The target is a UPF0033 domain-containing protein from Alphaproteobacteria.

Target sequence: MWNLDLTGLKCPLPTLKARKALNGAPAGKQVRILADDPMAAIDLPHFVAGSKHRLIESGRDGETLWFVIEAGGPPAPIDCPFDAVS

Starting minibinder: SEEVELEVMFILLDIIPILQQIELLLEEGDSPEIRKKVRKYKKKVVKKVREAKRILRENGRSIKEFKEQLKDIAEFFKDEEEIYNLVKWLARN

In silico complex, binder last:
């Protein structure tokens, strides 16, 4: 399991760094992410839902949010017509 | 309202995967096909940034925080000069 401490960072940096780490991880690798920007509770699940990655579990410990995300492999081409581009 | 700020936040977040696609394309090579795709994606980023700025201005909101968020994105991509320069330019203008 990889650990990624993104506390102290504000939108969009937690999402940027999480996306980079997960897209570079082998399929099936679990990544544990910590963040304390309240917006991460919205933007990290949103990113995962539109990806090949899978949210295994998440929670909060005080002001710190934590996520365990399983990498789904390299990203699909963005020309997927539905969700990313109008 | 808070709906304006959320709409702008989602536009900002939609830019990120486009920039990462540009990064991946530039790492793959410099063929005419790659250059054409990069140009197309850059245009999409410009359109989205201008739309977010327009929404903020039309609703009487400052663009200062949005500019700071763009600067943070640019610094994240600082090792890829084409992306860095594009996003920095968009933050300034």
């Amino acid at each position: 399991m990889w650990n990624l401490d993104l506390t102290g960072l504000k939108c969009p940096l937690p999402t940027l760094k999480a996306r980079k780490a997960l897209n570079g991880a082998p399929a099936g690798k679990q990544v544990r992410i910590l963040a304390d920007d309240p917006m991460a509770a919205i933007d990290l699940p949103h990113f995962v839902a539109g990806s090949k990655h899978r949210l295994i579990e998440s929670g909060r410990d005080g002001e710190t949010l934590w996520f365990v995300i399983e990498a789904g492999g390299p990203p699909a081409p963005i020309d997927c017509p539905f969700d990313a581009v109008s | 309202s808070e709906e304006v700020e959320l709409e702008v936040m989602f536009i900002l977040l939609d830019i990120i995967p486009i920039l990462q696609q540009i990064e991946l394309l530039l790492e793959e090579g410099d063929s005419p096909e790659i250059r054409k795709k990069v140009r197309k994606y850059k245009k999409k980023v410009v359109k989205k940034v201008r739309e977010a700025k327009r929404i903020l201005r039309e609703n009487g909101r400052s663009i200062k925080e949005f500019k700071e968020q763009l600067k943070d994105i640019a610094e994240f991509f600082k090792d890829e000069e084409e992306i860095y320069n594009l996003v920095k330019w968009l933050a300034r203008n």

Every structure and binding outcome here comes from computation, not from experiment.

## Candidate 1

The binder's Gln21 rests against target Ile78, and its Ile73 against target Pro12. True or false: mutating Gln21 to Phe and Ile73 to Asp strengthens binding?

Result: False; predicted binding gets far weaker, and the starting design remains the parent sequence. No reliable bound arrangement emerges. Placing a charge against proline's nonpolar ring may be costly, though either mutation could be responsible.

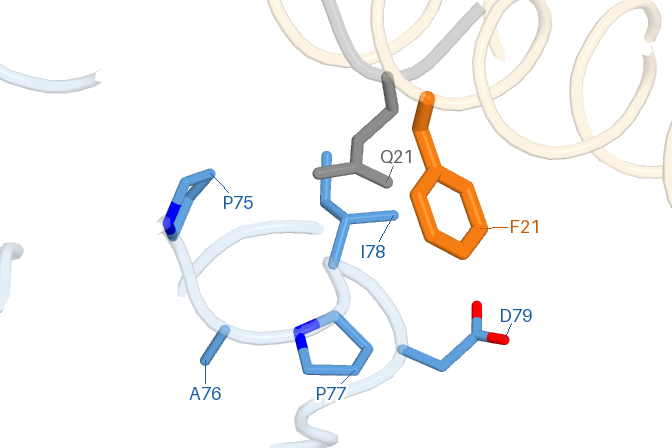
Gln21 to Phe, overlaid on the earlier design's pose near target Pro77, Ile78 and Asp79, with the old side chain gray, the new one orange and target residues blue. Each close-up shows one of several predicted models, with close polar atoms joined by dashes; the discussion ignores those that don't recur across predictions.

## Candidate 2

The binder's Ile16 touches target Leu16, its Ile18 grazes target Ile78, and its Lys44 has no steady partner. What would you expect from Ile16 to Tyr, Ile18 to Phe and Lys44 to Leu?

Result: Expect weaker binding, likely. The complex is too uncertain to read contacts from, but the aromatic rings may need more room than the isoleucines.

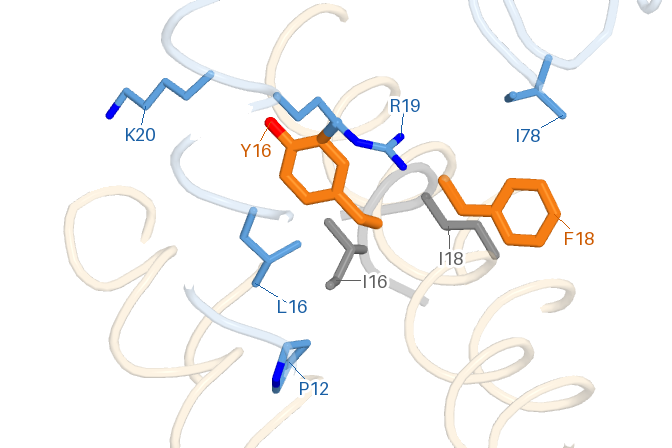
Ile16 to Tyr and Ile18 to Phe, with target Leu16, Arg19 and Ile78.

## Candidate 3

On binder helix 3, Asp72 meets target Leu13, and Phe76 lies across target Leu16, Lys17 and Lys20. What happens to affinity with Asp72 to Asn and Phe76 to Leu, plus the unengaged Lys44 to His?

Result: Predicted affinity falls sharply, and the binder cannot be placed with confidence. Perhaps leucine cannot cover the patch that the ring spans.

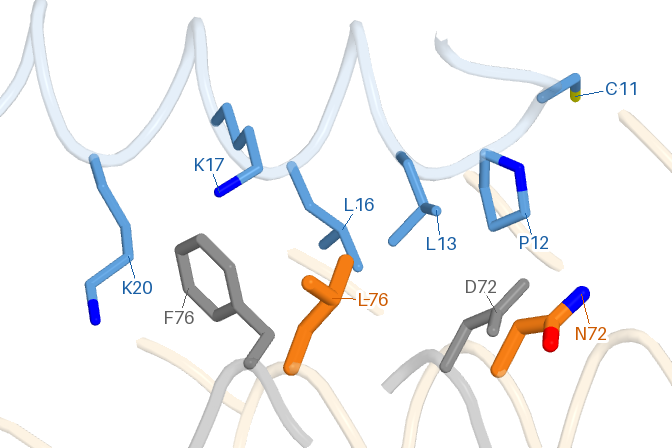
Phe76 to Leu and Asp72 to Asn, with target Leu13, Leu16, Lys17 and Lys20.

## Candidate 4

The binder's Leu13 sits against target Thr15 and Asp43, its Gln21 meets target Ile78, and its Glu23 has no regular contact. Do Leu13 to Arg, Gln21 to Glu and Glu23 to Thr leave binding better or worse?

Result: Far worse, by prediction. There is no trustworthy structure to explain why, though a long, charged arginine may fit poorly in leucine's place.

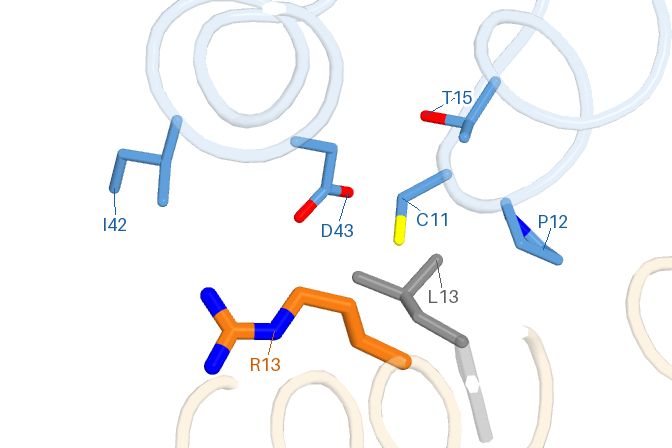
Leu13 to Arg, with target Thr15, Ile42 and Asp43.

## Candidate 5

The binder's Met9 lies against target Cys11 and Met39, and its Gln21 against target Ile78. True or false: Met9 to His with Gln21 to Asn strengthens binding?

Result: True, predicted binding improves, and this becomes the parent sequence. His9 keeps methionine's neighbors and adds a hydrogen bond to target Asp43, while Asn21 makes no steady contact. Binder Lys37 also gains a salt bridge to target Asp83. A ring that both packs and donates a hydrogen bond plausibly suits this partly acidic patch, but its effect is not isolated.

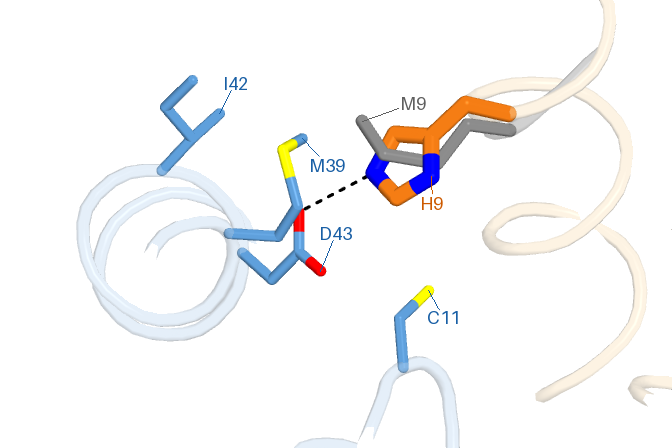
Met9 to His, with target Cys11, Met39 and Asp43.

## Candidate 6

Binder Leu13 now touches target Asp43, binder Ile16 meets target Thr15 and Leu16, and binder Glu23 brushes target Lys20. What would you expect from Leu13 to Phe, Ile16 to Leu and Glu23 to Gln?

Result: Expect weaker binding, probably. Phe13 reaches target Thr15, Asp43, His46 and Phe47, and the new leucine adds target Pro12. Gln23 sits free, and binder Lys37 loses its salt bridge. Touching more residues apparently need not mean fitting them better.

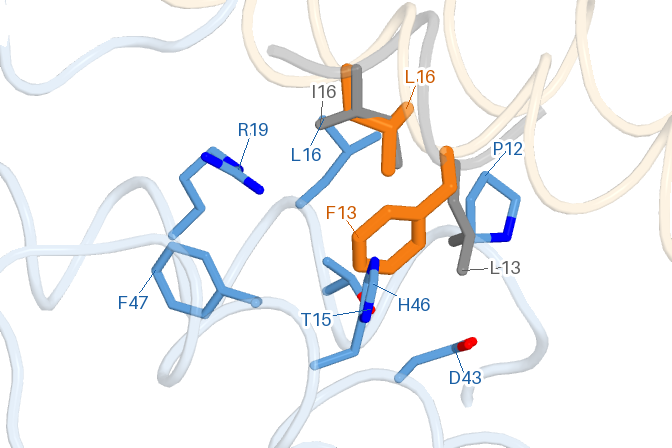
Ile16 to Leu and Leu13 to Phe, with target Pro12, Thr15, His46 and Phe47.

## Candidate 7

Binder Leu12 touches target Pro12, binder Asn21 is unengaged, and binder Phe76 covers target Leu16, Lys17 and Lys20. What happens to affinity with Leu12 to Val, Asn21 to Arg and Phe76 to Val?

Result: Computed affinity falls. Val12 keeps its contact and Arg21 only skims the target's 76–81 loop, while Val76 loses target Lys17. Binder Gln20's hydrogen bond to target Arg19 also goes, as does the Lys37 bridge. As in candidate 3, shrinking position 76 may sacrifice useful packing.

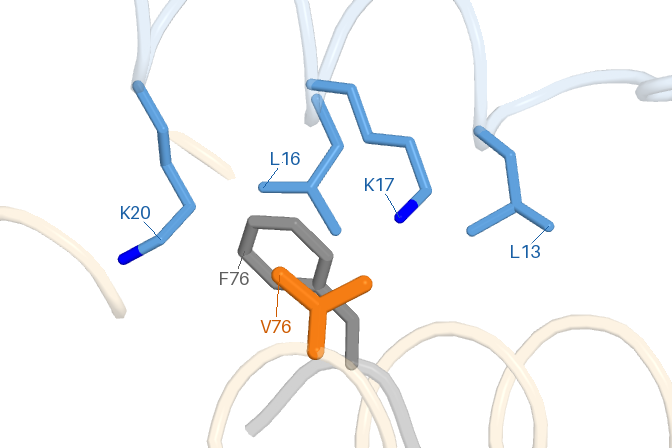
Phe76 to Val, with target Leu16, Lys17 and Lys20.

## Candidate 8

The binder's Asn21 has no steady partner, and its Gln69 leans on target Pro12. Is binding better or worse after Asn21 to Ile and Gln69 to Glu?

Result: Far worse, as modelled. Ile21 finds no partner, Glu69 still touches the proline, and the binder's Lys37 bridge disappears. These small contact changes do not explain so large a drop.

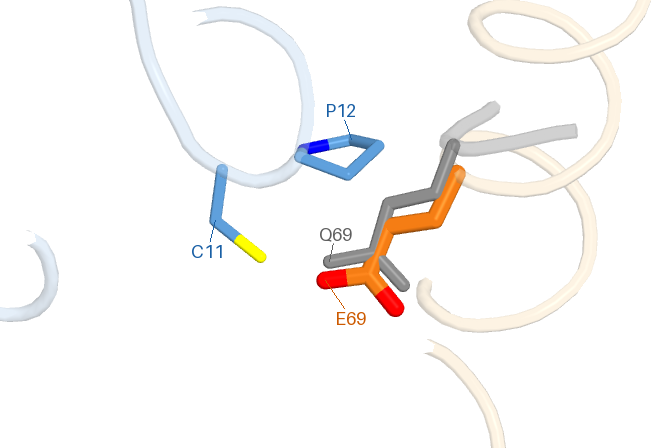
Gln69 to Glu, with target Cys11 and Pro12.

## Candidate 9

In the parent sequence, Leu25 touches target Phe82 and Tyr41 has no lasting contact. True or false: Leu25 to Glu with Tyr41 to Ala strengthens binding?

Result: False; predicted binding is essentially unchanged, so the parent sequence stays. Neither new residue engages the target, and the binder's Lys37 bridge is lost again. That suggests that neither the bridge nor the old side chains contribute much.

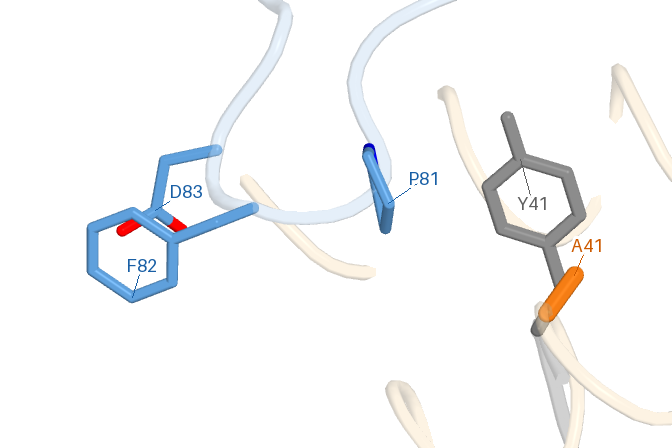
Tyr41 to Ala, with target Pro81, Phe82 and Asp83.

## Candidate 10

Binder Gln20 lies along target Arg19 and hydrogen-bonds to it. With binder Leu25 still on target Phe82 and binder Tyr41 free, what would you expect from Gln20 to Glu, Leu25 to Trp and Tyr41 to Asn?

Result: Expect much stronger binding, probably; all three mutations enter the parent sequence. Glu20 forms a salt bridge with target Arg19, Trp25 settles on target Ile78, and Asn41 has no steady contact. Charge pairing and a broad ring against the loop plausibly outweigh some lost contacts, including the binder's Lys37 bridge.

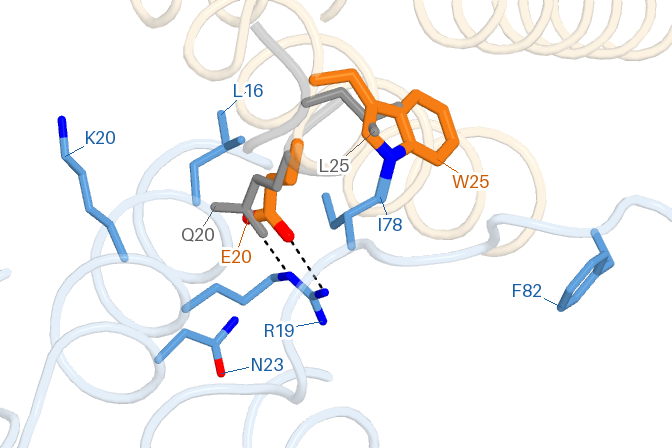
Gln20 to Glu and Leu25 to Trp, with target Arg19, Ile78 and Phe82.

## Candidate 11

Neither Lys44, on binder helix 2, nor Asp79, in a binder loop, holds on to the target. What happens to affinity with Lys44 to Val and Asp79 to Glu?

Result: Predicted affinity rises, and both mutations carry forward. Val44 meets target Cys80, while Glu79 stays unengaged. Binder Asp14 and Ile18 now reach target Phe82, and Ile18 also meets target Pro81. A compact nonpolar side chain may help this target loop settle against the binder.

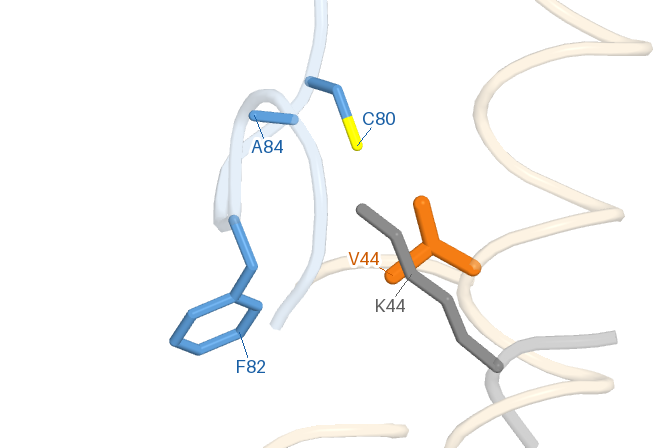
Lys44 to Val, with target Cys80, Phe82 and Ala84.

## Candidate 12

The binder's Leu13 contacts target Thr15 and Asp43, and its Glu20 both lies against and pairs with target Arg19. Do Leu13 to Ile and Glu20 to Asp leave binding better or worse?

Result: Far worse, in the prediction. Ile13 keeps the same neighbors, and Asp20 keeps the salt bridge but loses the packing. Binder Asn21, Trp25 and Glu28 each lose a contact with the target's 77–81 loop. Shape and reach seem to matter even when chemistry is conserved.

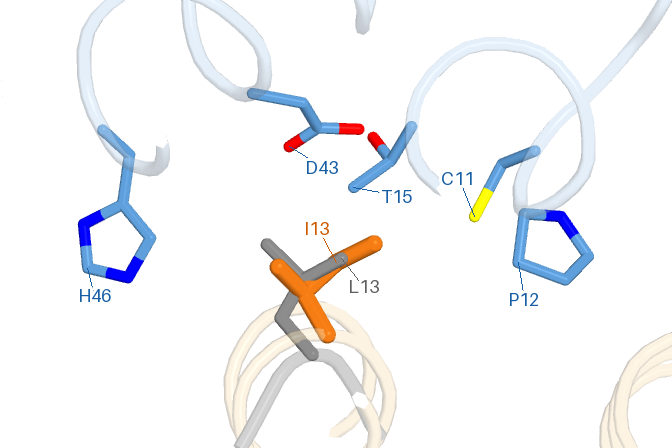
Leu13 to Ile, with target Thr15, Asp43 and His46.

## Candidate 13

Binder Pro17 rests on target Arg19, and binder Val44 on target Cys80. True or false: Pro17 to Asp with Val44 to Lys strengthens binding?

Result: False; computed binding is about the same, and neither mutation is kept. Asp17 forms a salt bridge with target Arg19, and Lys44 forms one with target Asp79 while still touching the cysteine. Binder Ile18 and Asn21 lose target Pro81, however, and binder Trp25 loses a hydrogen bond, which may cancel the gains.

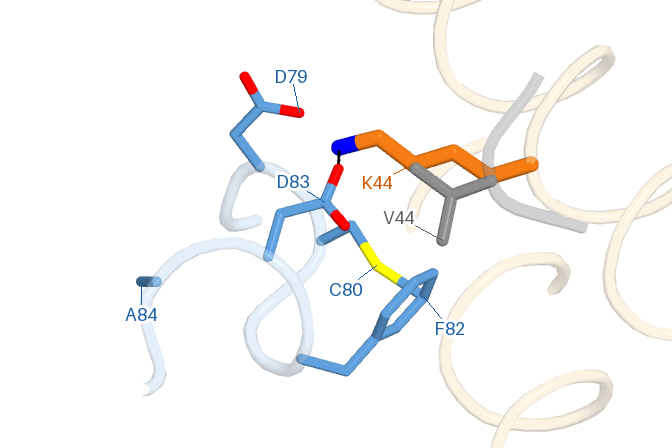
Val44 to Lys, with target Asp79, Cys80 and Asp83.

## Candidate 14

Binder Ile16 now nestles against target Leu16 and Arg19, and binder Val44 against target Cys80. What would you expect from Ile16 to Gln and Val44 to Ile?

Result: Expect much weaker binding, likely. Gln16 adds hydrogen bonds to target Thr15 and the backbone of target Leu16, and Ile44 extends to target Asp83, but binder Ile18 and Asn21 lose loop contacts. The new bonds may not repay the cost of stripping water from a polar amide.

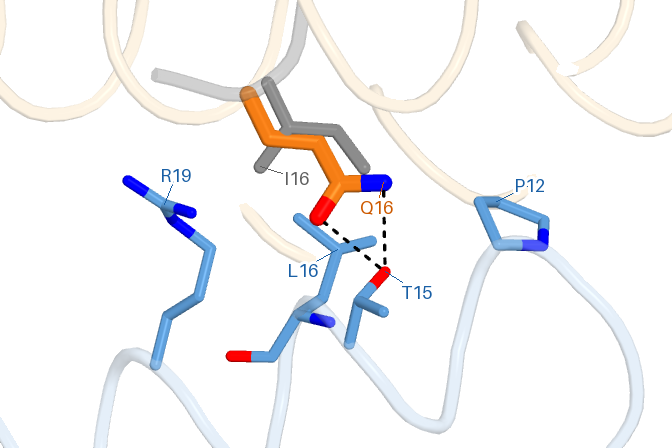
Ile16 to Gln, with target Thr15, Leu16 and Arg19.

## Candidate 15

The binder's Pro17 touches target Arg19, its Glu28 touches target Pro77, and its Lys36 has no steady partner. What happens to affinity with Pro17 to Ala, Glu28 to Arg and Lys36 to Arg?

Result: Modelled affinity rises, giving a new parent sequence. Ala17 contacts target Phe82, Arg28 keeps target Pro77, and Arg36 remains free. Binder Leu13 gains target His46, while binder Lys48 slips away from target Phe82. Removing a proline may regularize helix 1, although the three mutations are not tested separately.

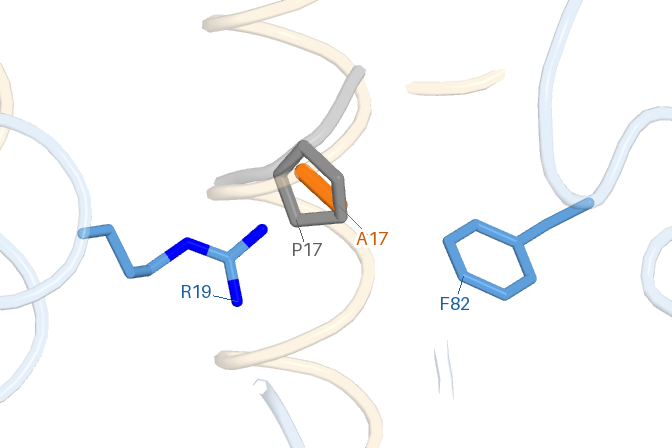
Pro17 to Ala, with target Arg19 and Phe82.

## Candidate 16

Binder Lys48 only brushes target Phe82 and Val85, and binder Ile73 sits on target Pro12. Is binding better or worse with Lys48 to Gln and Ile73 to Phe?

Result: Worse, by prediction. Gln48 makes no steady contact, Phe73 adds target Leu16, and binder Asn21 loses target Pro77. The larger ring may nudge the binder out of position.

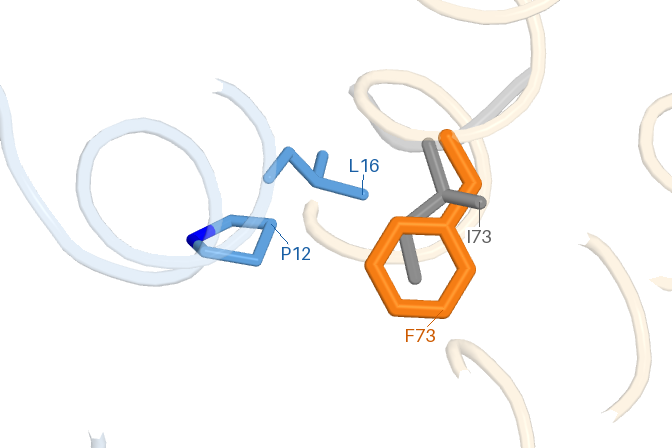
Ile73 to Phe, with target Pro12 and Leu16.

## Candidate 17

Binder Ile16 contacts target Leu16 and Arg19, while binder Lys48 grazes target Phe82 and Val85. True or false: Ile16 to Tyr with Lys48 to Tyr strengthens binding?

Result: False; predicted binding gets far weaker. Tyr16 keeps the same partners, and Tyr48 presses on both of its neighbors, hydrogen-bonding to the backbone of target Phe82. Despite some gains elsewhere, binder Leu13, Glu20 and Asn21 each lose a packing contact. Together with candidate 2, this suggests that tyrosine crowds position 16.

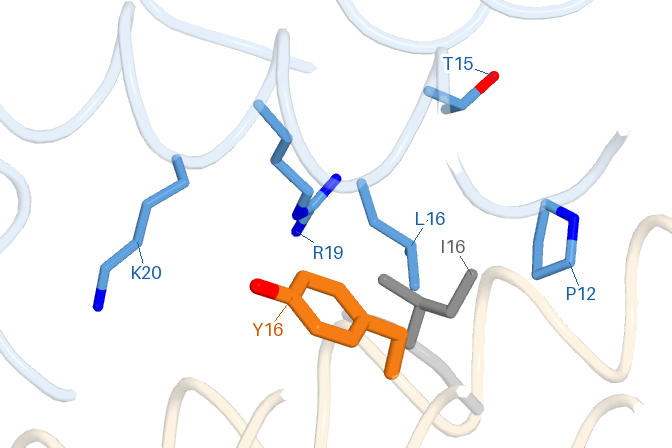
Ile16 to Tyr, with target Thr15, Leu16 and Arg19.

## Candidate 18

The binder's Glu20 pairs with target Arg19, its Glu23 skims target Lys20, and its Ile73 meets target Pro12. What would you expect from Glu20 to Arg, Glu23 to Lys and Ile73 to Leu?

Result: Expect much weaker binding, probably. No dependable complex emerges, but repulsion is a reasonable inference, since two positive side chains would face a positive stretch of target helix.

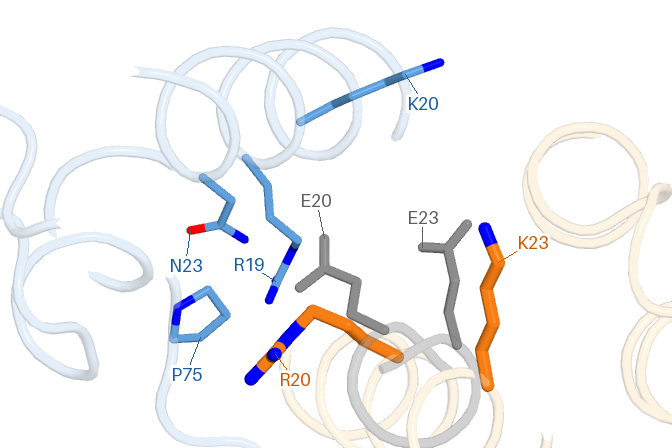
Glu20 to Arg and Glu23 to Lys, with target Arg19, Lys20 and Asn23.

## What does this target want from a binder?

The best design overall is candidate 15, predicted to bind far better than the start, with a confidently modelled interface. It carries Met9 to His, Pro17 to Ala, Gln20 to Glu, Gln21 to Asn, Leu25 to Trp, Glu28 to Arg, Lys36 to Arg, Tyr41 to Asn, Lys44 to Val and Asp79 to Glu.

Final sequence: SEEVELEVHFILLDIIAILENIELWLERGDSPEIRRKVRKNKKVVVKKVREAKRILRENGRSIKEFKEQLKDIAEFFKEEEEIYNLVKWLARN

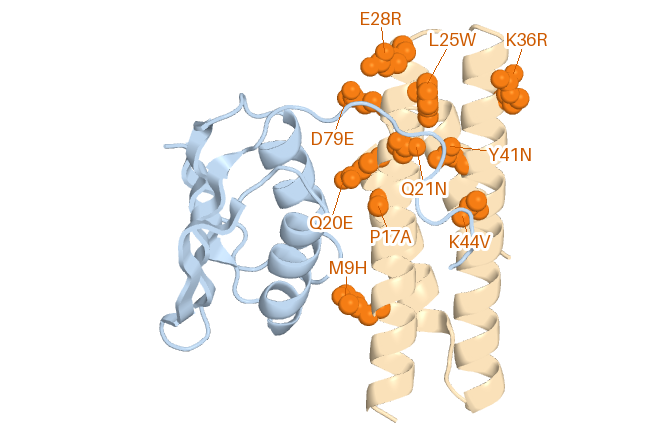
The final complex, with the target pale blue, the binder pale orange and side chains that differ from the start as orange spheres.

Because the mutations come in groups, each position's preference is an inference. On binder helix 1, the predictions favor histidine at 9 to hydrogen-bond with target Asp43, leucine at 13 beside target Asp43 and His46, and isoleucine at 16 against target Leu16. Glutamate at 20 offers both the charge and the length to engage target Arg19. On helix 3, they favor keeping Gln69 and Ile73 on target Pro12, and the broad ring of Phe76 across target Leu16, Lys17 and Lys20.

For the target's 75–85 loop, the predictions favor nonpolar packing supported by polar bonds. The binder's small Ala17 and Val44 meet target Phe82 and Cys80, respectively. Its Asn21 and Trp25 hydrogen-bond to the backbone of target Ile78, and its Asn41 to that of target Asp79, while its Lys37 and Lys40 pair with the loop's aspartates.

The predictions disfavor designs with positive charge at binder positions 20 and 23, acids at 69 or 73, a smaller side chain at 76, or a bulky or polar one at 16. Even close substitutes at 13, 16 and 20 appear only in designs predicted to bind more weakly, so preserving the fit there looks more valuable than adding contacts.